Interviewer: What is the target?

Designer: NifT, a nitrogen fixation protein from Bacillaceae, possibly just one domain of it. The binder is a nanobody. All structures here are computed models, and every binding outcome is a prediction drawn from them.

Interviewer: These are the sequences, each numbered sequentially, without antibody numbering.

Target: MLYMKVTRNFDVKTEKQTFEFIKGKLYPIETMVEDTITVVVDDPTGYWGGRIRLSMTNEADFIIVAHPQAQV

Starting nanobody: QVQLVETGGGLVQAGGSLRLSCVASGGTSSIDPMGWFRQAPGKERDFVAGIILIDGSTYYQDSVKGRFTISRDNAKNTVYLQMNSLKPEDTAVYYCKADSLVRGRGATIDSVWGRGTLVTVSS

This is the structural model for those sequences.
């Protein structure tokens, strides 16, 4: 299973809430297609069933890892 | 900008079926995901079903799993909600929603909502 490992804090703002992604944390990647990923967050009743879509293009705030303890 | 138009609502007996459609127009290449929310009288608007347009992955509120199916027709920029085994508790205004595709760090997701279509399920 692939994970997004956050290397610098960032957030994603929606009309109702802000999702904060914390340096050093791992977020499961449910899908990866072309230059986008869908990550799972702990919000099953809120935004899109807890799924956030992110672009990997020119991204400096996270890396993709295959192992939870993979080196940055 | 992007506009969403829902159709397919109406009155149906419990146990019946309806199919909702949501047609997106105006700059649709920059949206993903799309899906359905509903608002019953006196309640907040709740998530029902969503679809990731680029890969077809689907997600459902637990109370509708196995009864509702979301699908897409990319050629028509249309998302569907097939609602089977309808119950009176499914009575609500159903709204189509689309979000802008997230493109980079610090991104803000802009949402577009349709006007809603009423579904009434009688016992």

Where is the site?

Designer: It spans strands and loops of the target, around residues 10 to 16, 30 to 38 and 44 to 61. The starting nanobody has no reliable placement on it, and serves as the reference until a step improves on it.

Interviewer: The first step is K to P at position 97, in CDR3. What happens?

Designer: Without a dependable pose, K97 has no contacts to assign. The substitution is predicted to be harmful. The placement stays uncertain, so contacts offer no explanation, and K97 remains.

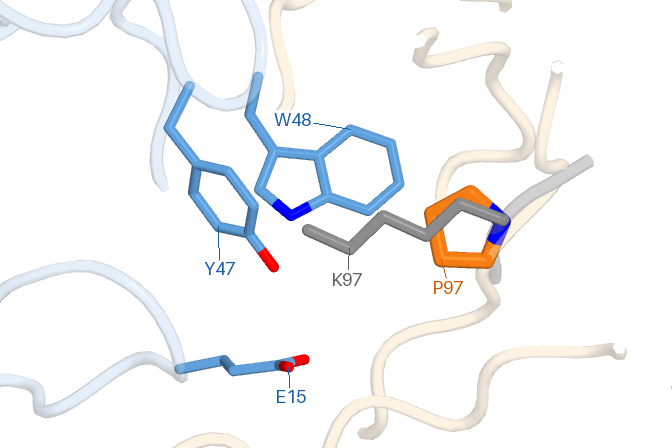
K to P at position 97 beside target E15, Y47 and W48, with the old side chain gray, the new one orange and target residues blue. Each close-up shows one of several predicted models, with close polar atoms joined by dashes; the text follows the consensus of the predictions, so the two can differ.

Interviewer: And D to Y at position 99, also in CDR3?

Designer: D99 likewise has no known partner. Predicted affinity falls. The variant is still unsettled on the target, leaving the cause unclear, and D99 stays.

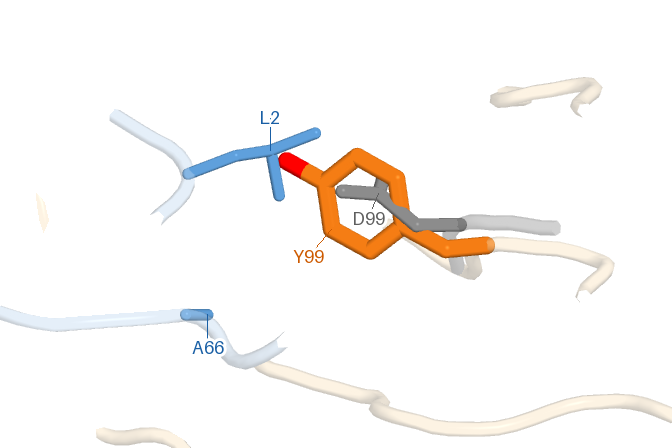
D to Y at position 99 near target L2 and A66, with the old binder overlaid on the new pose.

Interviewer: What about P to I at position 33, in CDR1?

Designer: The proline has no assignable contacts either. This substitution is predicted to be helpful and becomes the reference. The nanobody now takes a defined pose, with I33 against the target's W48. A branched hydrophobic side chain plausibly suits that broad indole ring, and losing proline may also free the loop.

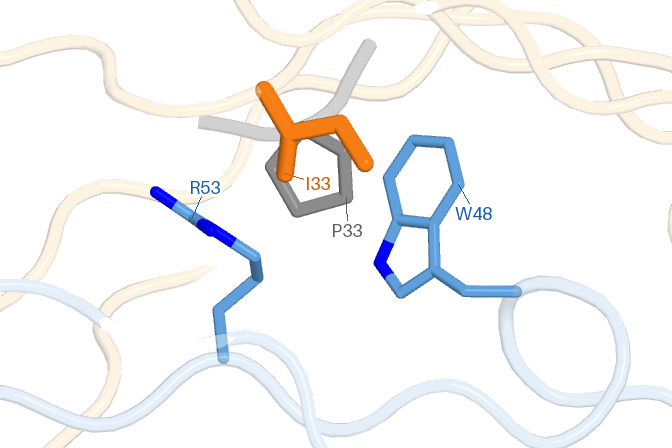
P to I at position 33, with target W48 and R53.

Interviewer: How does I to M at position 109, in CDR3, fare?

Designer: I109 rests against the target's V12. The swap is predicted to be harmless but no gain, so isoleucine stays. M109 makes no lasting contact, while the binder's V102 takes up V12, which may compensate.

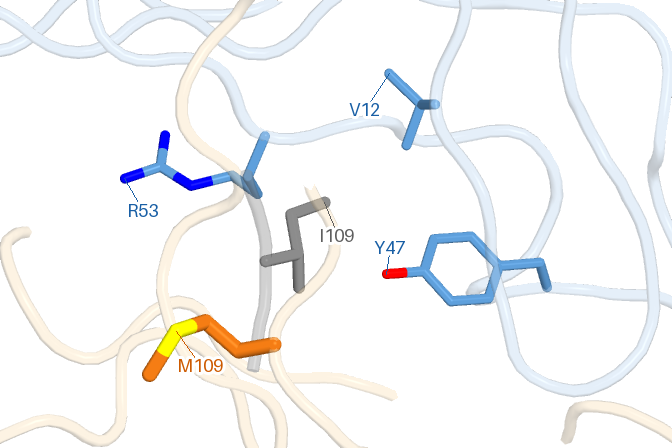
I to M at position 109, with target V12, Y47 and R53.

Interviewer: Now take I to P at position 33 together with G to Y at position 106, in CDR3.

Designer: I33 lies on the target's W48, and G106 has no steady partner. Predicted affinity drops sharply, and the pair is rejected. The pose becomes unreliable again. Undoing the isoleucine is the likely cause, though this step cannot separate the two.

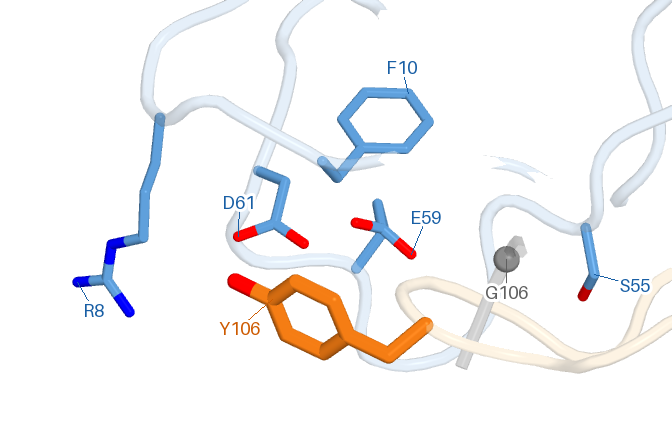
G to Y at position 106 near target R8, F10, S55, E59 and D61, with the variant overlaid on the earlier pose.

Interviewer: What about G to Y at position 106 with A to R at position 107?

Designer: G106 has no regular contact, and A107 only grazes the target's D11 and V12. Together the substitutions are predicted to be helpful, and both enter the reference. R107 lies against target F10, V12 and D61, forms salt bridges with E59 and D61, and makes a backbone hydrogen bond with K13. Y106 finds no steady partner. Arginine's long stem and positive tip seem suited to this greasy patch beside two acids, but neither substitution is tested alone.

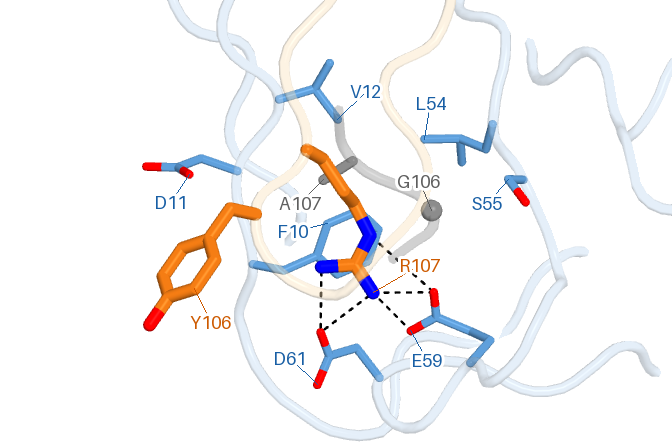
A to R at position 107 and G to Y at position 106, with target F10, V12, E59 and D61.

Interviewer: Then D to R at position 32, in CDR1, with R to L at position 107?

Designer: D32 forms a salt bridge with the target's R53, and R107 has the contacts just described. The combination is predicted to be very harmful and is dropped. No trustworthy pose remains. Arginine at 32 would face a like charge, and leucine cannot pair with the acids, so either or both could be responsible.

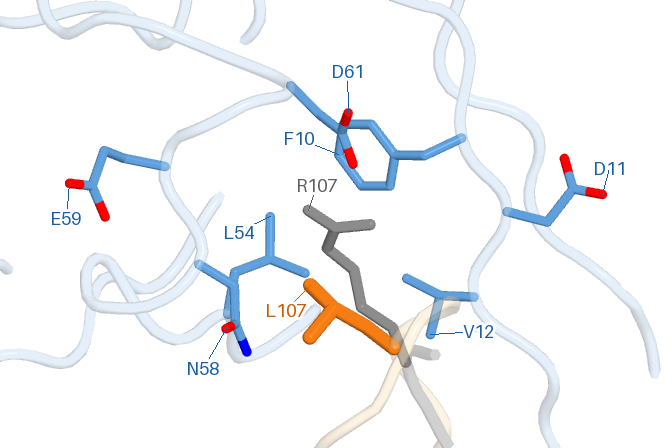
R to L at position 107, with target F10, V12, E59 and D61.

Interviewer: What does I to T at position 109 do?

Designer: In this reference, I109 touches target V12, T14 and Y47, and its backbone bonds to that of K13. Predicted affinity is about unchanged, so I109 stays. Threonine loses V12 but keeps the rest and adds a hydrogen bond to the K13 backbone, while the binder's E44 gains a salt bridge with target K16. The gains may offset the loss.

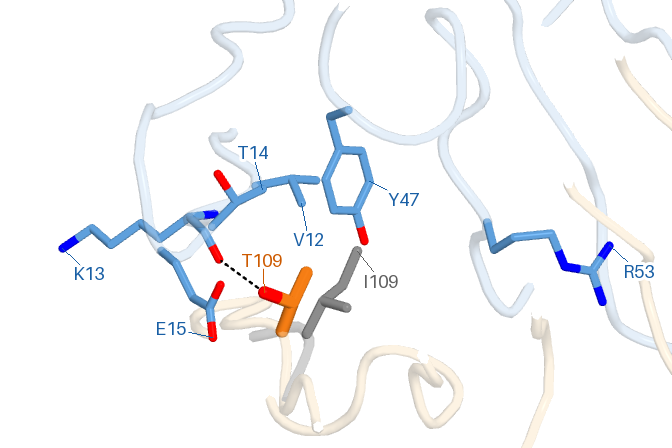
I to T at position 109, with target V12, K13, T14 and Y47.

Interviewer: And R to N at position 103, in CDR3?

Designer: R103 makes a salt bridge with the target's D35. Predicted affinity falls steeply, and the arginine is kept. N103 merely brushes target S55 and E59. Binder V102 gains target V12, but D32 loses target R53, I54 loses E34, and R107 loses F10. The long, charged side chain probably helps hold the wider interface in place.

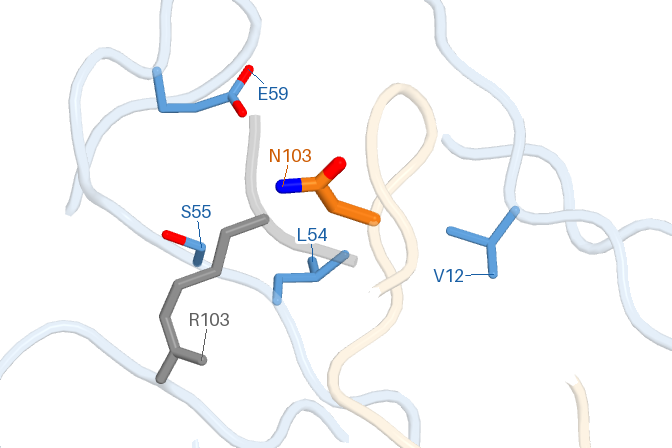
R to N at position 103 near target V12, L54, S55 and E59, with the old binder overlaid on the new pose.

Interviewer: How about S to P at position 100, in CDR3?

Designer: S100 has no consistent contact with the target. Predicted affinity rises, making this the reference. P100 has none either, and binder I54 and W113 lose their packing against target E34 and E15, respectively. The contacts don't explain the gain, though proline might stiffen CDR3 in a useful shape.

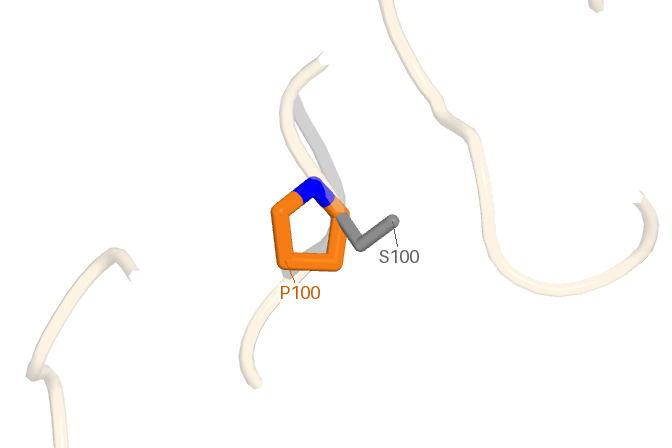
S to P at position 100, with no target residue near enough to draw.

Interviewer: What comes of Y to R at position 59, in CDR2?

Designer: Y59 hydrogen bonds to the target's E30 and lies against E30 and R51. The substitution is predicted to be strongly harmful and is discarded. The pose shifts, with R59 bonding to the backbone of target Y47 and W48. Binder F37 and F47 leave W48 for target Y47 and G46, respectively. Tyrosine probably suits a spot with both an acid and a base, where arginine could be repelled by R51.

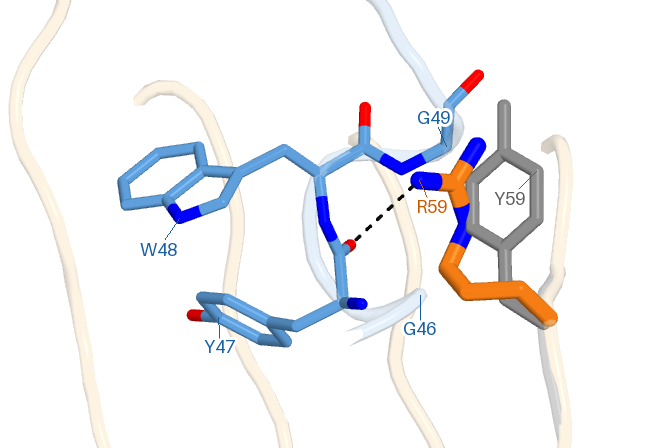
Y to R at position 59 near target G46, Y47, W48 and G49, with the old binder overlaid on the new pose.

Interviewer: And D to E at position 32?

Designer: D32 pairs with the target's R53. Predicted affinity falls a long way, so aspartate stays. Yet E32 keeps the salt bridge, and new contacts appear, including binder I52 with target T38 and binder L101 with target S55. These don't account for the loss. Perhaps the extra carbon pushes neighboring loops out of their best fit.

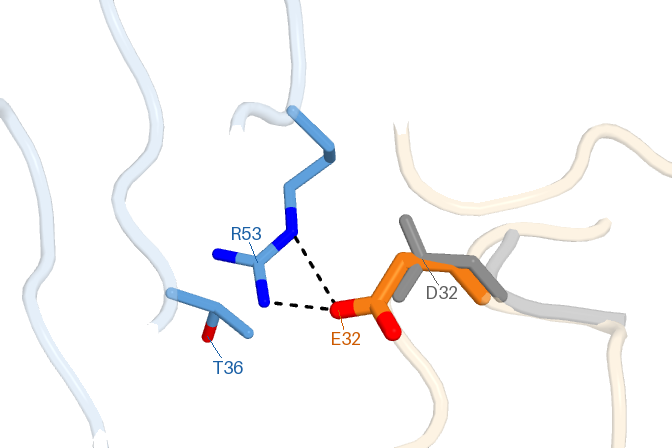
D to E at position 32, with target T36 and R53.

Interviewer: Consider I to V at position 54, in CDR2, with L to F at position 101, in CDR3.

Designer: I54 lightly touches target V33, T36 and R53, while L101 nestles against T36, R53 and L54. The pair is predicted to be harmful and is not kept. V54 only grazes R53, F101 has no steady contact, and binder R103 stops packing against target S55. The rigid ring may not fit where leucine does, though the valine could contribute too.

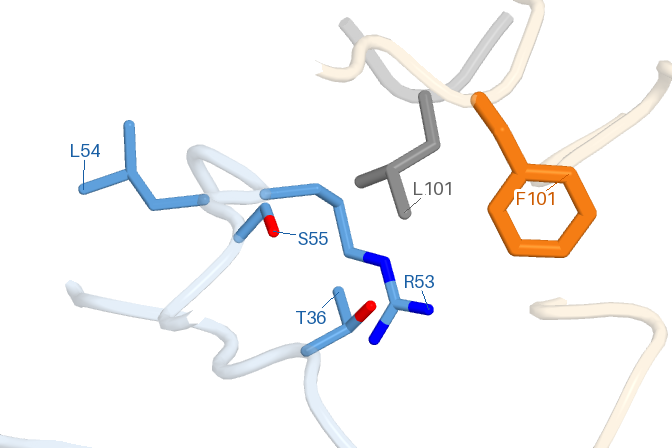
L to F at position 101, with target T36, R53, L54 and S55.

Interviewer: What does D to Y at position 99 do in the current reference?

Designer: Here D99 hydrogen bonds to the target's Y47 and W48 and sits against W48. A large fall in affinity is predicted, and D99 remains. The variant has no dependable pose. A bulky ring likely cannot reproduce the bonds of a compact carboxylate.

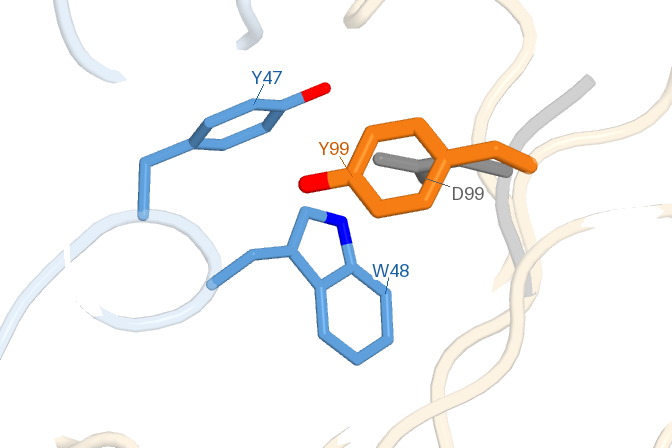
D to Y at position 99 beside target Y47 and W48, with the variant overlaid on the earlier pose.

Interviewer: And I to G at position 52, in CDR2, with D to E at position 99?

Designer: The binder's I52 leans on target R53, and D99 bonds to Y47 and W48. Predicted affinity goes down, so neither is adopted. E99 retains both hydrogen bonds and touches both residues. G52 scarcely reaches R53, which instead meets binder D32, I33 and D55. Lost hydrophobic cover may be the cost, but the longer acid could share the blame.

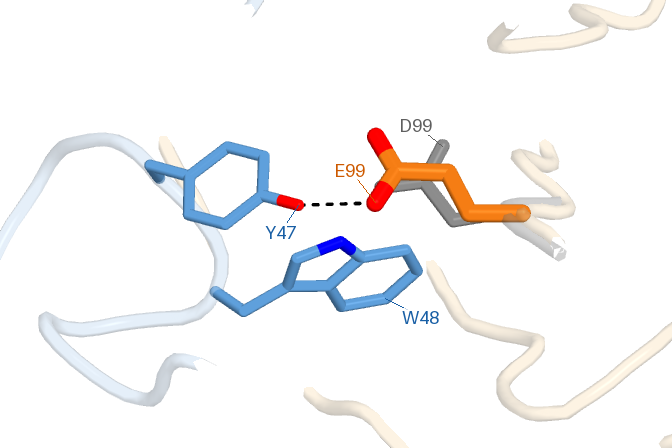
D to E at position 99, with target Y47 and W48.

Interviewer: What about D to W at position 32?

Designer: D32 again starts with its salt bridge to target R53. The substitution is predicted to be severely harmful and is set aside. W32 lies against the target's I52 and R53 without a salt bridge, and the binder's own I52 moves from R53 to T38. Given the glutamate result, this position seems to need short length as well as negative charge.

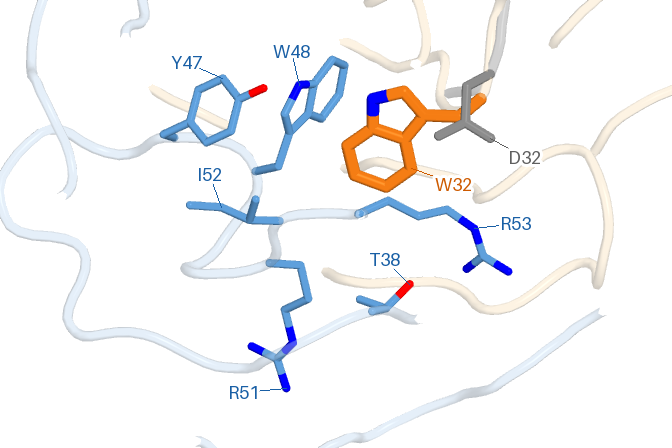
D to W at position 32, with target T38, R51, I52 and R53.

Interviewer: And I to Y at position 109?

Designer: I109 touches the target's V12 and shares a backbone hydrogen bond with K13. Predicted affinity drops greatly, so isoleucine stays. Y109 keeps both contacts and adds a hydrogen bond to the target's R53 backbone, so contacts alone give no explanation. Since methionine and threonine are tolerated in earlier references, the ring may be too bulky.

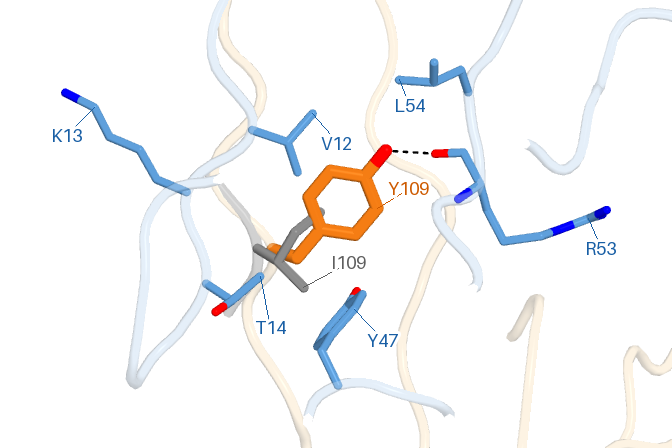
I to Y at position 109, with target V12, K13 and R53.

Interviewer: Which design is best overall?

Designer: The one combining P to I at position 33, S to P at position 100, G to Y at position 106 and A to R at position 107. Its modeled interface is confident, and its predicted affinity is far above the start's.

Its sequence: QVQLVETGGGLVQAGGSLRLSCVASGGTSSIDIMGWFRQAPGKERDFVAGIILIDGSTYYQDSVKGRFTISRDNAKNTVYLQMNSLKPEDTAVYYCKADPLVRGRYRTIDSVWGRGTLVTVSS

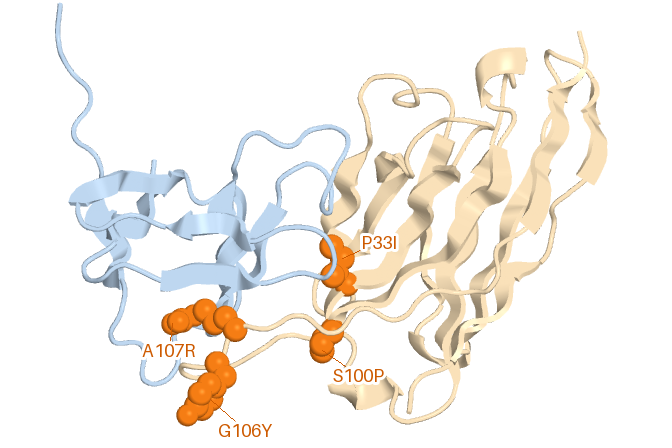
The final complex, with the target pale blue, the binder pale orange and side chains that differ from the start as orange spheres.

Interviewer: So what does this target want from a binder?

Designer: The predictions favor hydrophobic cover for the target's W48, supplied by binder I33, F37 and F47, with D99 hydrogen bonding to target Y47 and W48. Around the target's R53, they favor a short acid at binder position 32, with aliphatic I52 and L101 alongside. Arginines at binder positions 103 and 107 suit the target's acids, the first meeting D35 and the second E59 and D61. Binder Y59 suits target E30 and R51, and proline is favored at 100 despite having no steady contact.

The predictions argue against proline at 33, larger residues at 32, tyrosine at 99 or 109, arginine at 59, and giving up either of those CDR3 arginines. At this site, keeping a charge or adding a contact is no guarantee of better predicted binding, and side chain size appears to matter too.